Engineer: The target is a DUF5611 domain-containing protein, with the sequence: MRNYEVKRGHGKTLEKGGLRKRLAEVFDGVSDKGDWHVASYGALQQVTVRMVSKTEIELDSQLDTTASLEVATDTHKRFNKFLEIVTGFTAKQRNTRAKAKAKAEAKAAAAQENGD

The starting minibinder is: NERKELRKVAKLAMSILEFVAQTSGISFDQYKKLAKKLYRRAENFDDPDEYLKFFRNFLRRIAQ

Folding the sequences together gives this model.
């Protein structure tokens, strides 16, 4: 289970079925379990996603690590395409932002610990 | 040549490791350290297929 940041202003595209529509455009066999949208594709045995807020989605996935490299590579490209479409960020941007956030949180925690 | 082919396979394996890390919630720092180690271990192999077998076995342990 992992949460992904959605670019400010992009969340409107996901509301009122927009997230489900994008899942259906990229993956196969979309269905629903309550607030969760469920799909599969290639090496992704299951992808389950919901909108947490206008700026956050929650995603769980089950990856078949026995898939061929060709299948796994194709699946990875689709997964990144989906996340880019729904979050507004590329994989590189998501990694950069996650690193900056973790660094800022560590710095803030250190400053809090030193301050009385 | 075989060394060039092994490097291509190792780079592809690192992409799959990144995908597994993204889906398993492994931290970016943990992924980078692991990727470095697994990529460098390709130098201990002569046959790309043997490296792939090693890599797949490793993935099974992480994905569980």
């Amino acid at each position: 289970m992992r949460n992904y940041e959605v670019k400010r202003g992009h969340g409107k595209t996901l509301e009122k079925g927009g997230l489900r529509k994008r899942l259906a455009e990229v993956f196969d066999g979309v269905s629903d379990k309550g607030d969760w949208h469920v799909a599969s594709y290639g090496a992704l045995q299951q992808v389950t996603v919901r909108m947490v807020s206008k700026t956050e989605i929650e995603l769980d996935s089950q990856l078949d690590t026995t898939a061929s490299l060709e299948v796994a590579t194709d699946t990875h490209k689709r997964f990144n395409k989906f996340l880019e479409i729904v979050t507004g960020f590329t994989a590189k941007q998501r990694n950069t932002r996650a690193k900056a956030k973790a660094k800022a949180e560590a710095k803030a925690a250190a400053a809090q610990e030193n301050g009385d | 040549n075989e060394r060039k082919e092994l490097r291509k396979v190792a780079k592809l394996a690192m992409s799959i490791l990144e995908f597994v890390a993204q889906t398993s919630g492994i931290s970016f720092d943990q992924y980078k350290k692991l990727a470095k180690k697994l990529y460098r271990r390709a130098e201990n192999f002569d046959d790309p297929d043997e490296y792939l077998k090693f890599f797949r076995n490793f993935l099974r342990r992480i994905a569980q």

Analyst: Every structure and binding effect here is a computed prediction, plausible but not measured.

Engineer: Is the first trial, I16V with Q22D, predicted to strengthen or weaken binding?

Analyst: It is predicted to strengthen it, so this becomes the incumbent, the design to beat. The starting binder has no reliable placement on the target. Now V16 rests against target L69 and A72, while D22 forms a salt bridge and a backbone hydrogen bond with target R2 and a hydrogen bond with Y4. Either swap could be responsible.

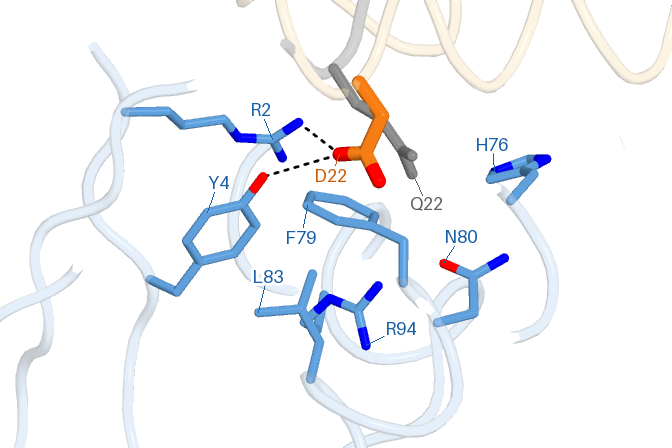
Q22D near target R2, Y4 and R94, with the old side chain gray, the new one orange and target residues blue. In every panel, a dashed line is a polar contact in that particular model; the text follows the consensus of the predictions, so the two can differ.

Engineer: Should I prioritize F19Y with D22W when choosing binders to make?

Analyst: No, predicted binding falls sharply, and the binder loses its defined position. F19 nestles among target L44, L63, T75, H76 and F79, where an added hydroxyl may be hard to accommodate. Tryptophan also cannot replace the charge pairing of D22 with target R2.

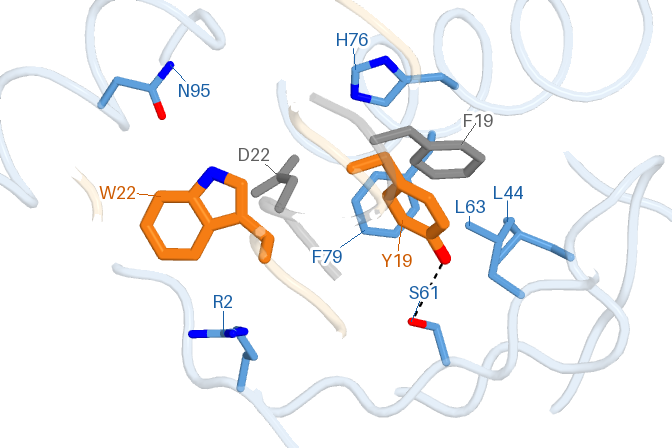
F19Y and D22W with target R2, L44, L63, H76 and F79.

Engineer: Can I order L12F with F28L without worrying about losing binding?

Analyst: No, binding is expected to drop. In the incumbent, L12 leans on target L69 and F28 on target N95. The variant cannot be placed with confidence, so contacts cannot show whether the bulkier residue at 12 or the smaller one at 28 is at fault.

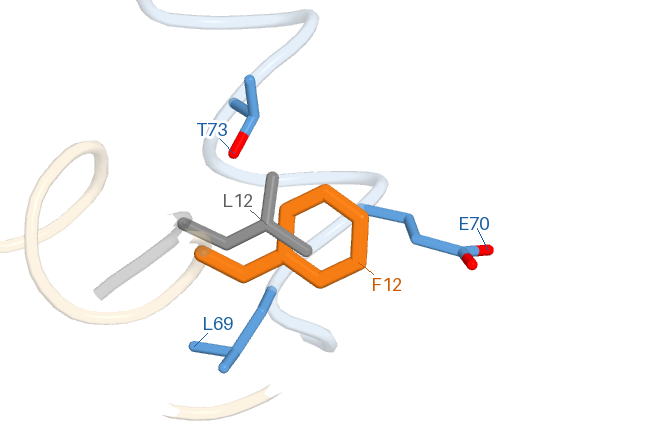
L12F beside target L69, E70 and T73.

Engineer: Is it true that T23D with L59Y would leave binding unaffected?

Analyst: No, modelled binding drops steeply, with no dependable arrangement of the complex. T23 lies against target S61 and F79, and L59 against target T65. A charge beside the F79 ring may be costly, or tyrosine may need more room than leucine.

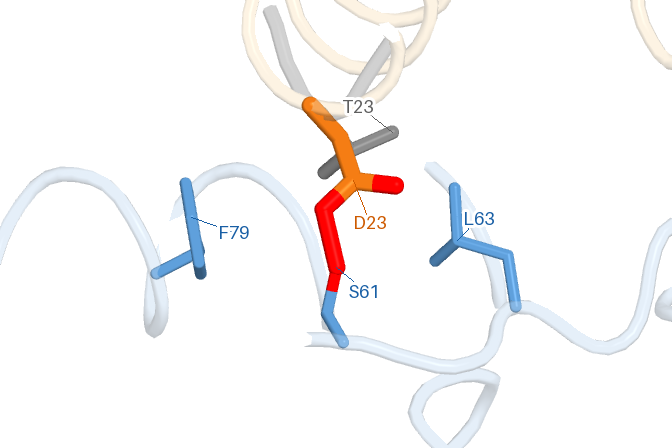
T23D with target S61, L63 and F79.

Engineer: Are L52E and R56Q, both in the binder's third helix, predicted to strengthen or weaken binding?

Analyst: The prediction is stronger binding, and both carry forward. E52 keeps the contact that leucine makes with target L69 and adds a hydrogen bond to its backbone, which a leucine side chain cannot do. Q56 bonds only to the backbone of target A67, whereas arginine also reaches T65 and T66. Elsewhere, binder L12 meets target T73, and binder D22 gains a backbone hydrogen bond with target Y4.

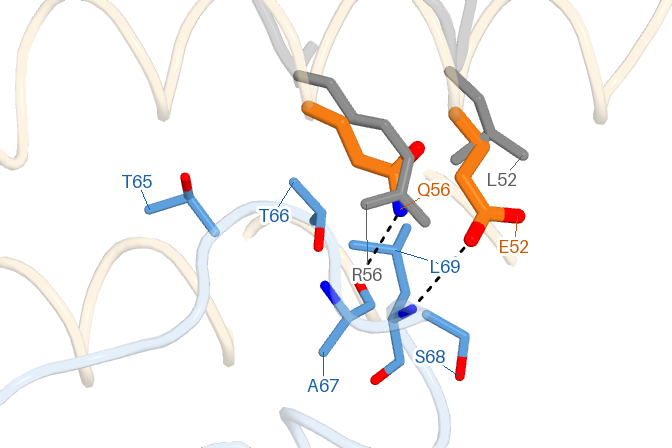
L52E and R56Q along target T65, T66, A67, S68 and L69.

Engineer: Does S15Y with E18H deserve priority?

Analyst: No, computed binding falls. Y15 keeps serine's backbone hydrogen bond to target H76 and reaches T73. H18 still touches target H76 but lacks glutamate's hydrogen bond to N95, and binder D22 loses a salt bridge with target R94. Those polar losses may outweigh the added contact.

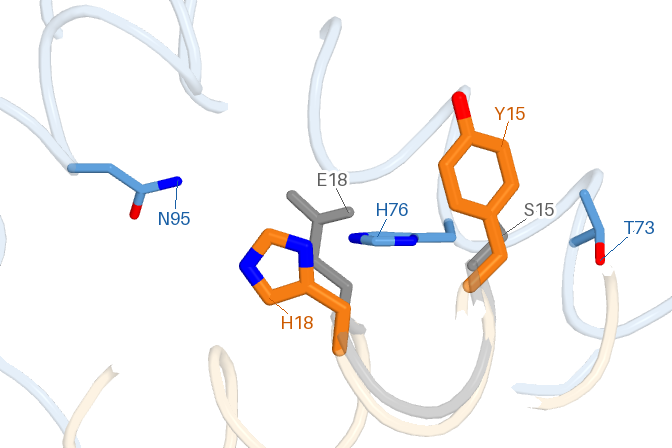
S15Y and E18H with target T73, H76 and N95.

Engineer: Is it safe to order E52R with F55K?

Analyst: No, a large loss of binding is predicted, and no clear binding position emerges. E52 and F55 both lie against target L69, with E52 also bonding to its backbone. Reversing one charge and trading an aromatic ring for lysine probably disrupts that arrangement.

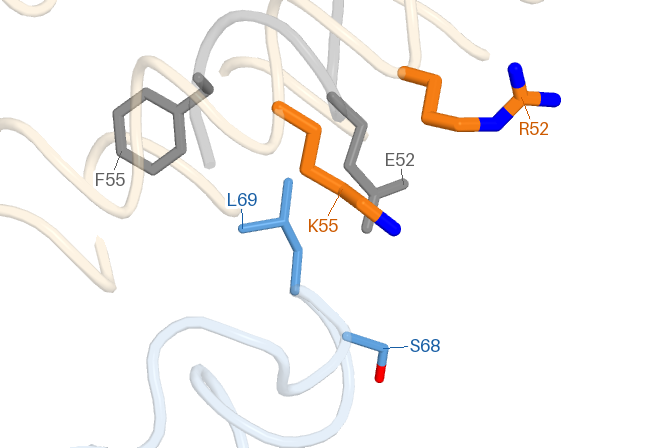
E52R and F55K near target S68 and L69.

Engineer: Would S15A with F19M leave binding as it is?

Analyst: No, predicted binding is much weaker, and the binder's placement becomes uncertain. S15 has a backbone hydrogen bond with target H76, and F19 occupies the pocket around target L63 and F79. Flexible methionine might fill it less firmly, though the alanine could matter too.

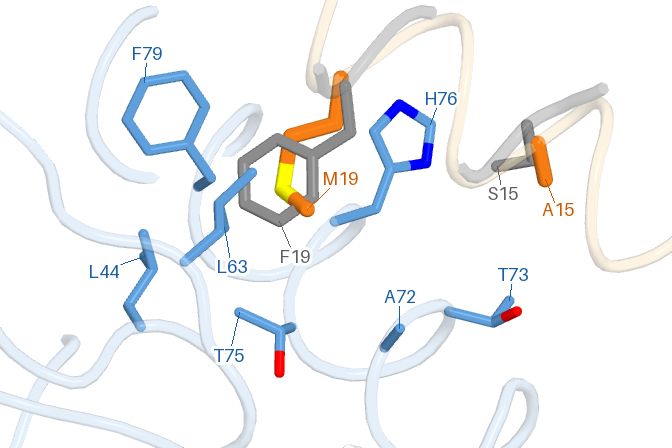
S15A and F19M with target L44, L63, T73, H76 and F79.

Engineer: Is F19L with F28E predicted to bind more tightly or more weakly?

Analyst: More weakly, by the prediction. L19 keeps phenylalanine's pocket contacts except target L44. E28 stays beside target N95 and K99, adding a hydrogen bond and a salt bridge, respectively. However, binder D22 loses its salt bridge to target R94, and binder Q56 its bond to target A67. The decline cannot be assigned to either swap alone.

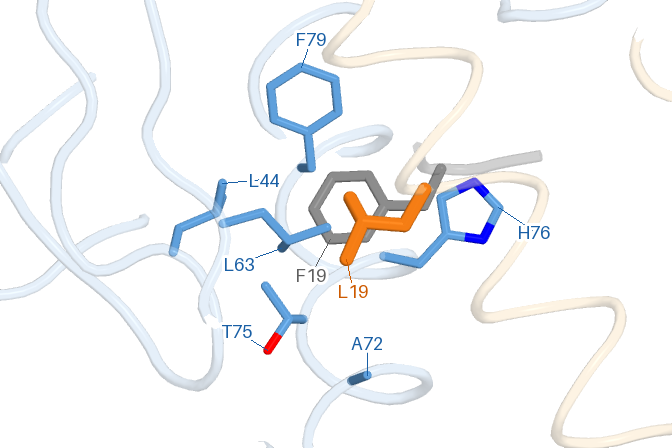
F19L among target L44, L63, T75, H76 and F79.

Engineer: Should L12I with R60Y move up my list?

Analyst: No, binding is expected to weaken. L12 touches target L69 and T73, while I12 keeps only L69, perhaps because isoleucine branches closer to the backbone. Binder position 60 only grazes target T65 with either residue. Binder T23 picks up target S61, apparently without making up the difference.

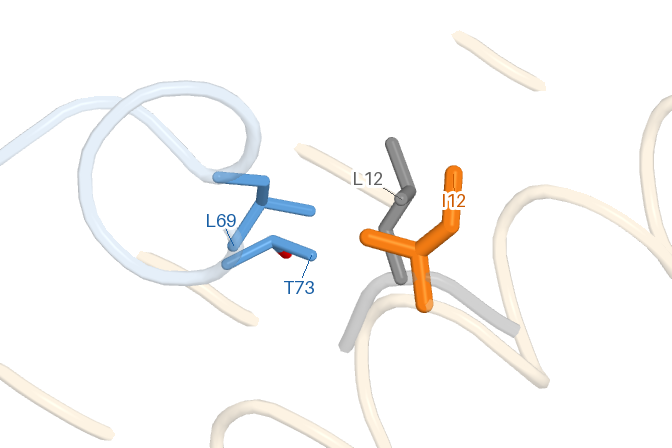
L12I beside target L69 and T73.

Engineer: Can I order K8R with T23V without risking binding?

Analyst: Yes, predicted binding improves, making this the incumbent. K8 has no consistent partner, whereas R8 forms a salt bridge with target E70, which binder L12 now also touches. V23 gives up threonine's contact with target F79 and only brushes R2 and S61, and binder D22 loses its backbone bond to target Y4. The new charge pair is a plausible contributor, though it is not isolated.

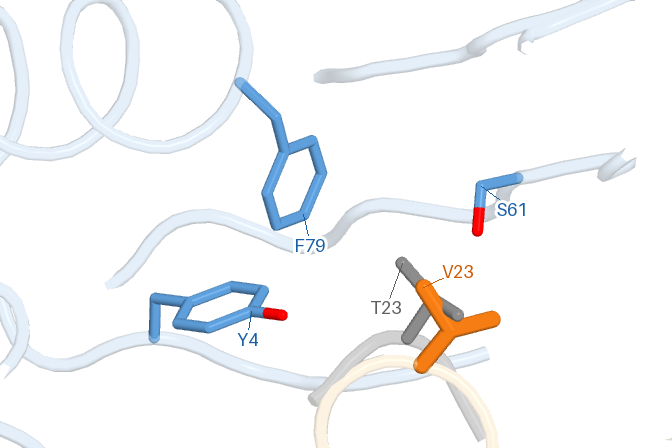
T23V with target Y4, S61 and F79.

Engineer: Is it true that V16E with L59A would make no difference to binding?

Analyst: No, computed binding falls a long way. The contacts explain little: E16 sits against target L69 and A72 as valine does, A59 meets target T65 where leucine only skims it, and binder V23 gains target F79. One possible cost is stripping water from a charged glutamate on a nonpolar patch.

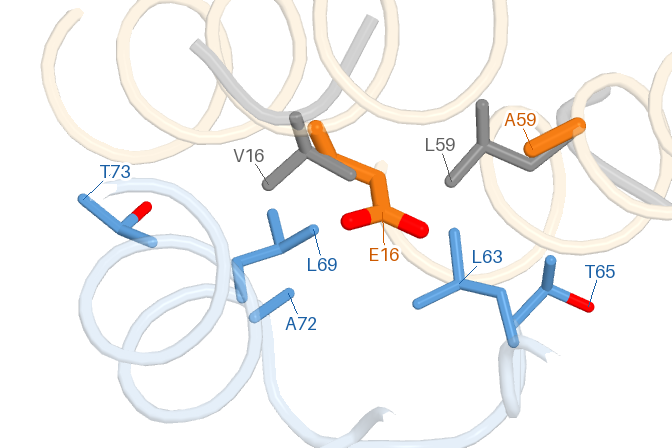
V16E and L59A with target L63, T65, L69 and A72.

Engineer: Is S15I with Q56K predicted to strengthen or weaken binding?

Analyst: It is predicted to strengthen it, and both swaps stay. I15 trades serine's hydrogen bonds with target H76 for packing against T73. K56 bonds to the backbone of target T66 as well as A67, which suits a long side chain that donates hydrogen bonds. Binder V23 gains target F79 and binder D29 forms a salt bridge with target K99, although binder E52 loses its bond to the target L69 backbone.

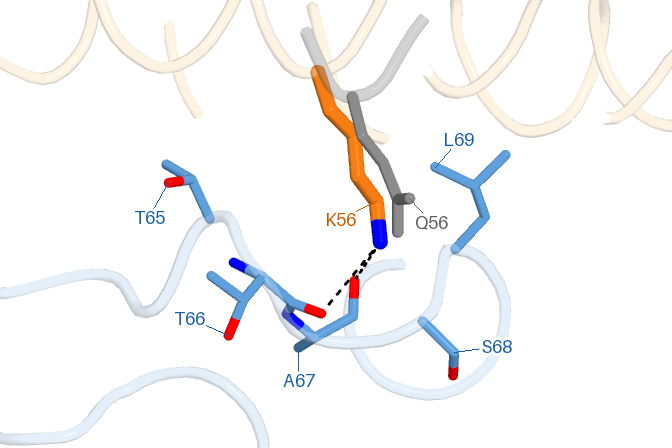
Q56K alongside target T65, T66 and A67.

Engineer: Should I prioritize P48A with R60K?

Analyst: No, modelled binding declines. Neither residue at binder position 48 engages the target consistently. K60 loses arginine's faint touch on target T65, and binder V23 loses target L63. These small changes give no firm explanation.

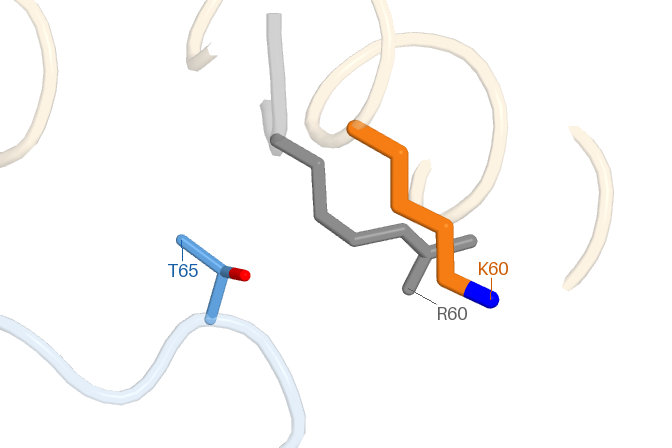
R60K near target T65.

Engineer: Can I order F19L with D22L and expect to keep binding?

Analyst: No, the predicted drop is large. L19 exchanges target L44 for A72. L22 keeps the backbone bond to target R2 and touches F79, but forfeits aspartate's salt bridge to R2 and hydrogen bond to Y4, a likely cost. Binder I15 gains target H76, while binder V23, D29 and K56 lose their links to target F79, K99 and T66, respectively.

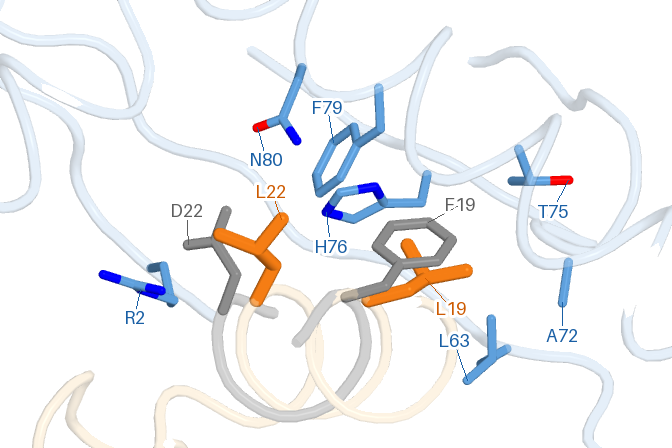
F19L and D22L with target R2, L63, A72, H76 and F79.

Engineer: Would V9T, F19L and V20A together leave binding unaffected?

Analyst: No, predicted binding rises, and all three are kept. T9, like valine, hardly reaches target L69. L19 holds the pocket apart from target L44, and A20 only skims target L63, which valine presses against. Binder L59 now meets target L63, binder I15 gains target H76, and binder K56 shifts a backbone bond from target T66 to T65. Smaller side chains may let the helices settle differently, but F19L also appears in losing trials, so the credit belongs to the combination.

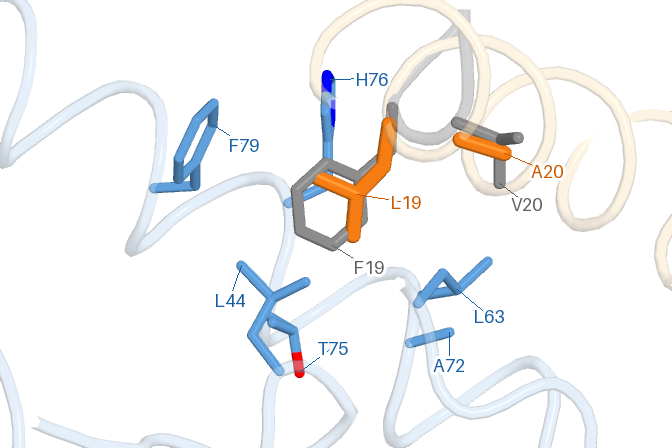
F19L and V20A among target L44, L63, T75, H76 and F79.

Engineer: Which design comes out best overall?

Analyst: That one, with a confidently modelled interface and far better predicted binding than the start. It carries K8R, V9T, S15I, I16V, F19L, V20A, Q22D, T23V, L52E and R56K.

Its sequence is: NERKELRRTAKLAMIVLELAADVSGISFDQYKKLAKKLYRRAENFDDPDEYEKFFKNFLRRIAQ

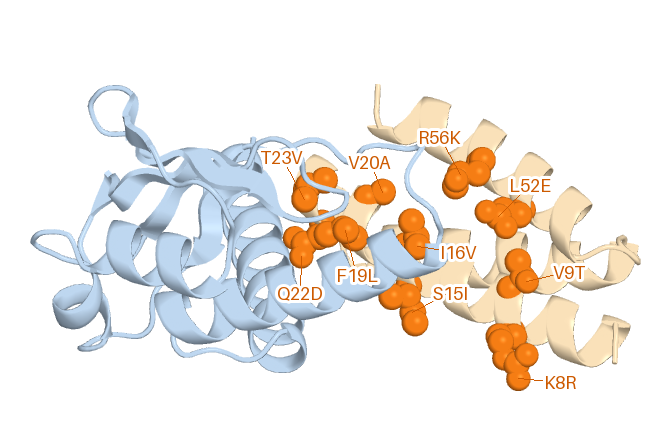
The whole final complex, with the target pale blue, the binder pale orange and side chains that differ from the start as orange spheres.

Engineer: What does this target want from a binder?

Analyst: The predictions favor a nonpolar face on the binder's first helix. L12, I15 and V16 cover the target helix from L69 to H76, leucine or phenylalanine at 19 sits among target L63, T75, H76 and F79, and V23 adjoins target F79. Beside that face, they favor aspartate at 22 to engage target R2 and Y4.

On the binder's third helix, they favor E52 and F55 against target L69, a hydrogen bond donor at 56 for the target's T65 to A67 backbone, and leucine at 59 near target L63. On its second helix, F28 meets target N95 and acidic D29 pairs with target K99.

They disfavor designs with charges at binder positions 16, 23 or 55, arginine at 52, a bulky nonpolar residue at 22, or tyrosine or methionine at 19. Each of those comes with a companion swap, so its individual cost remains an inference.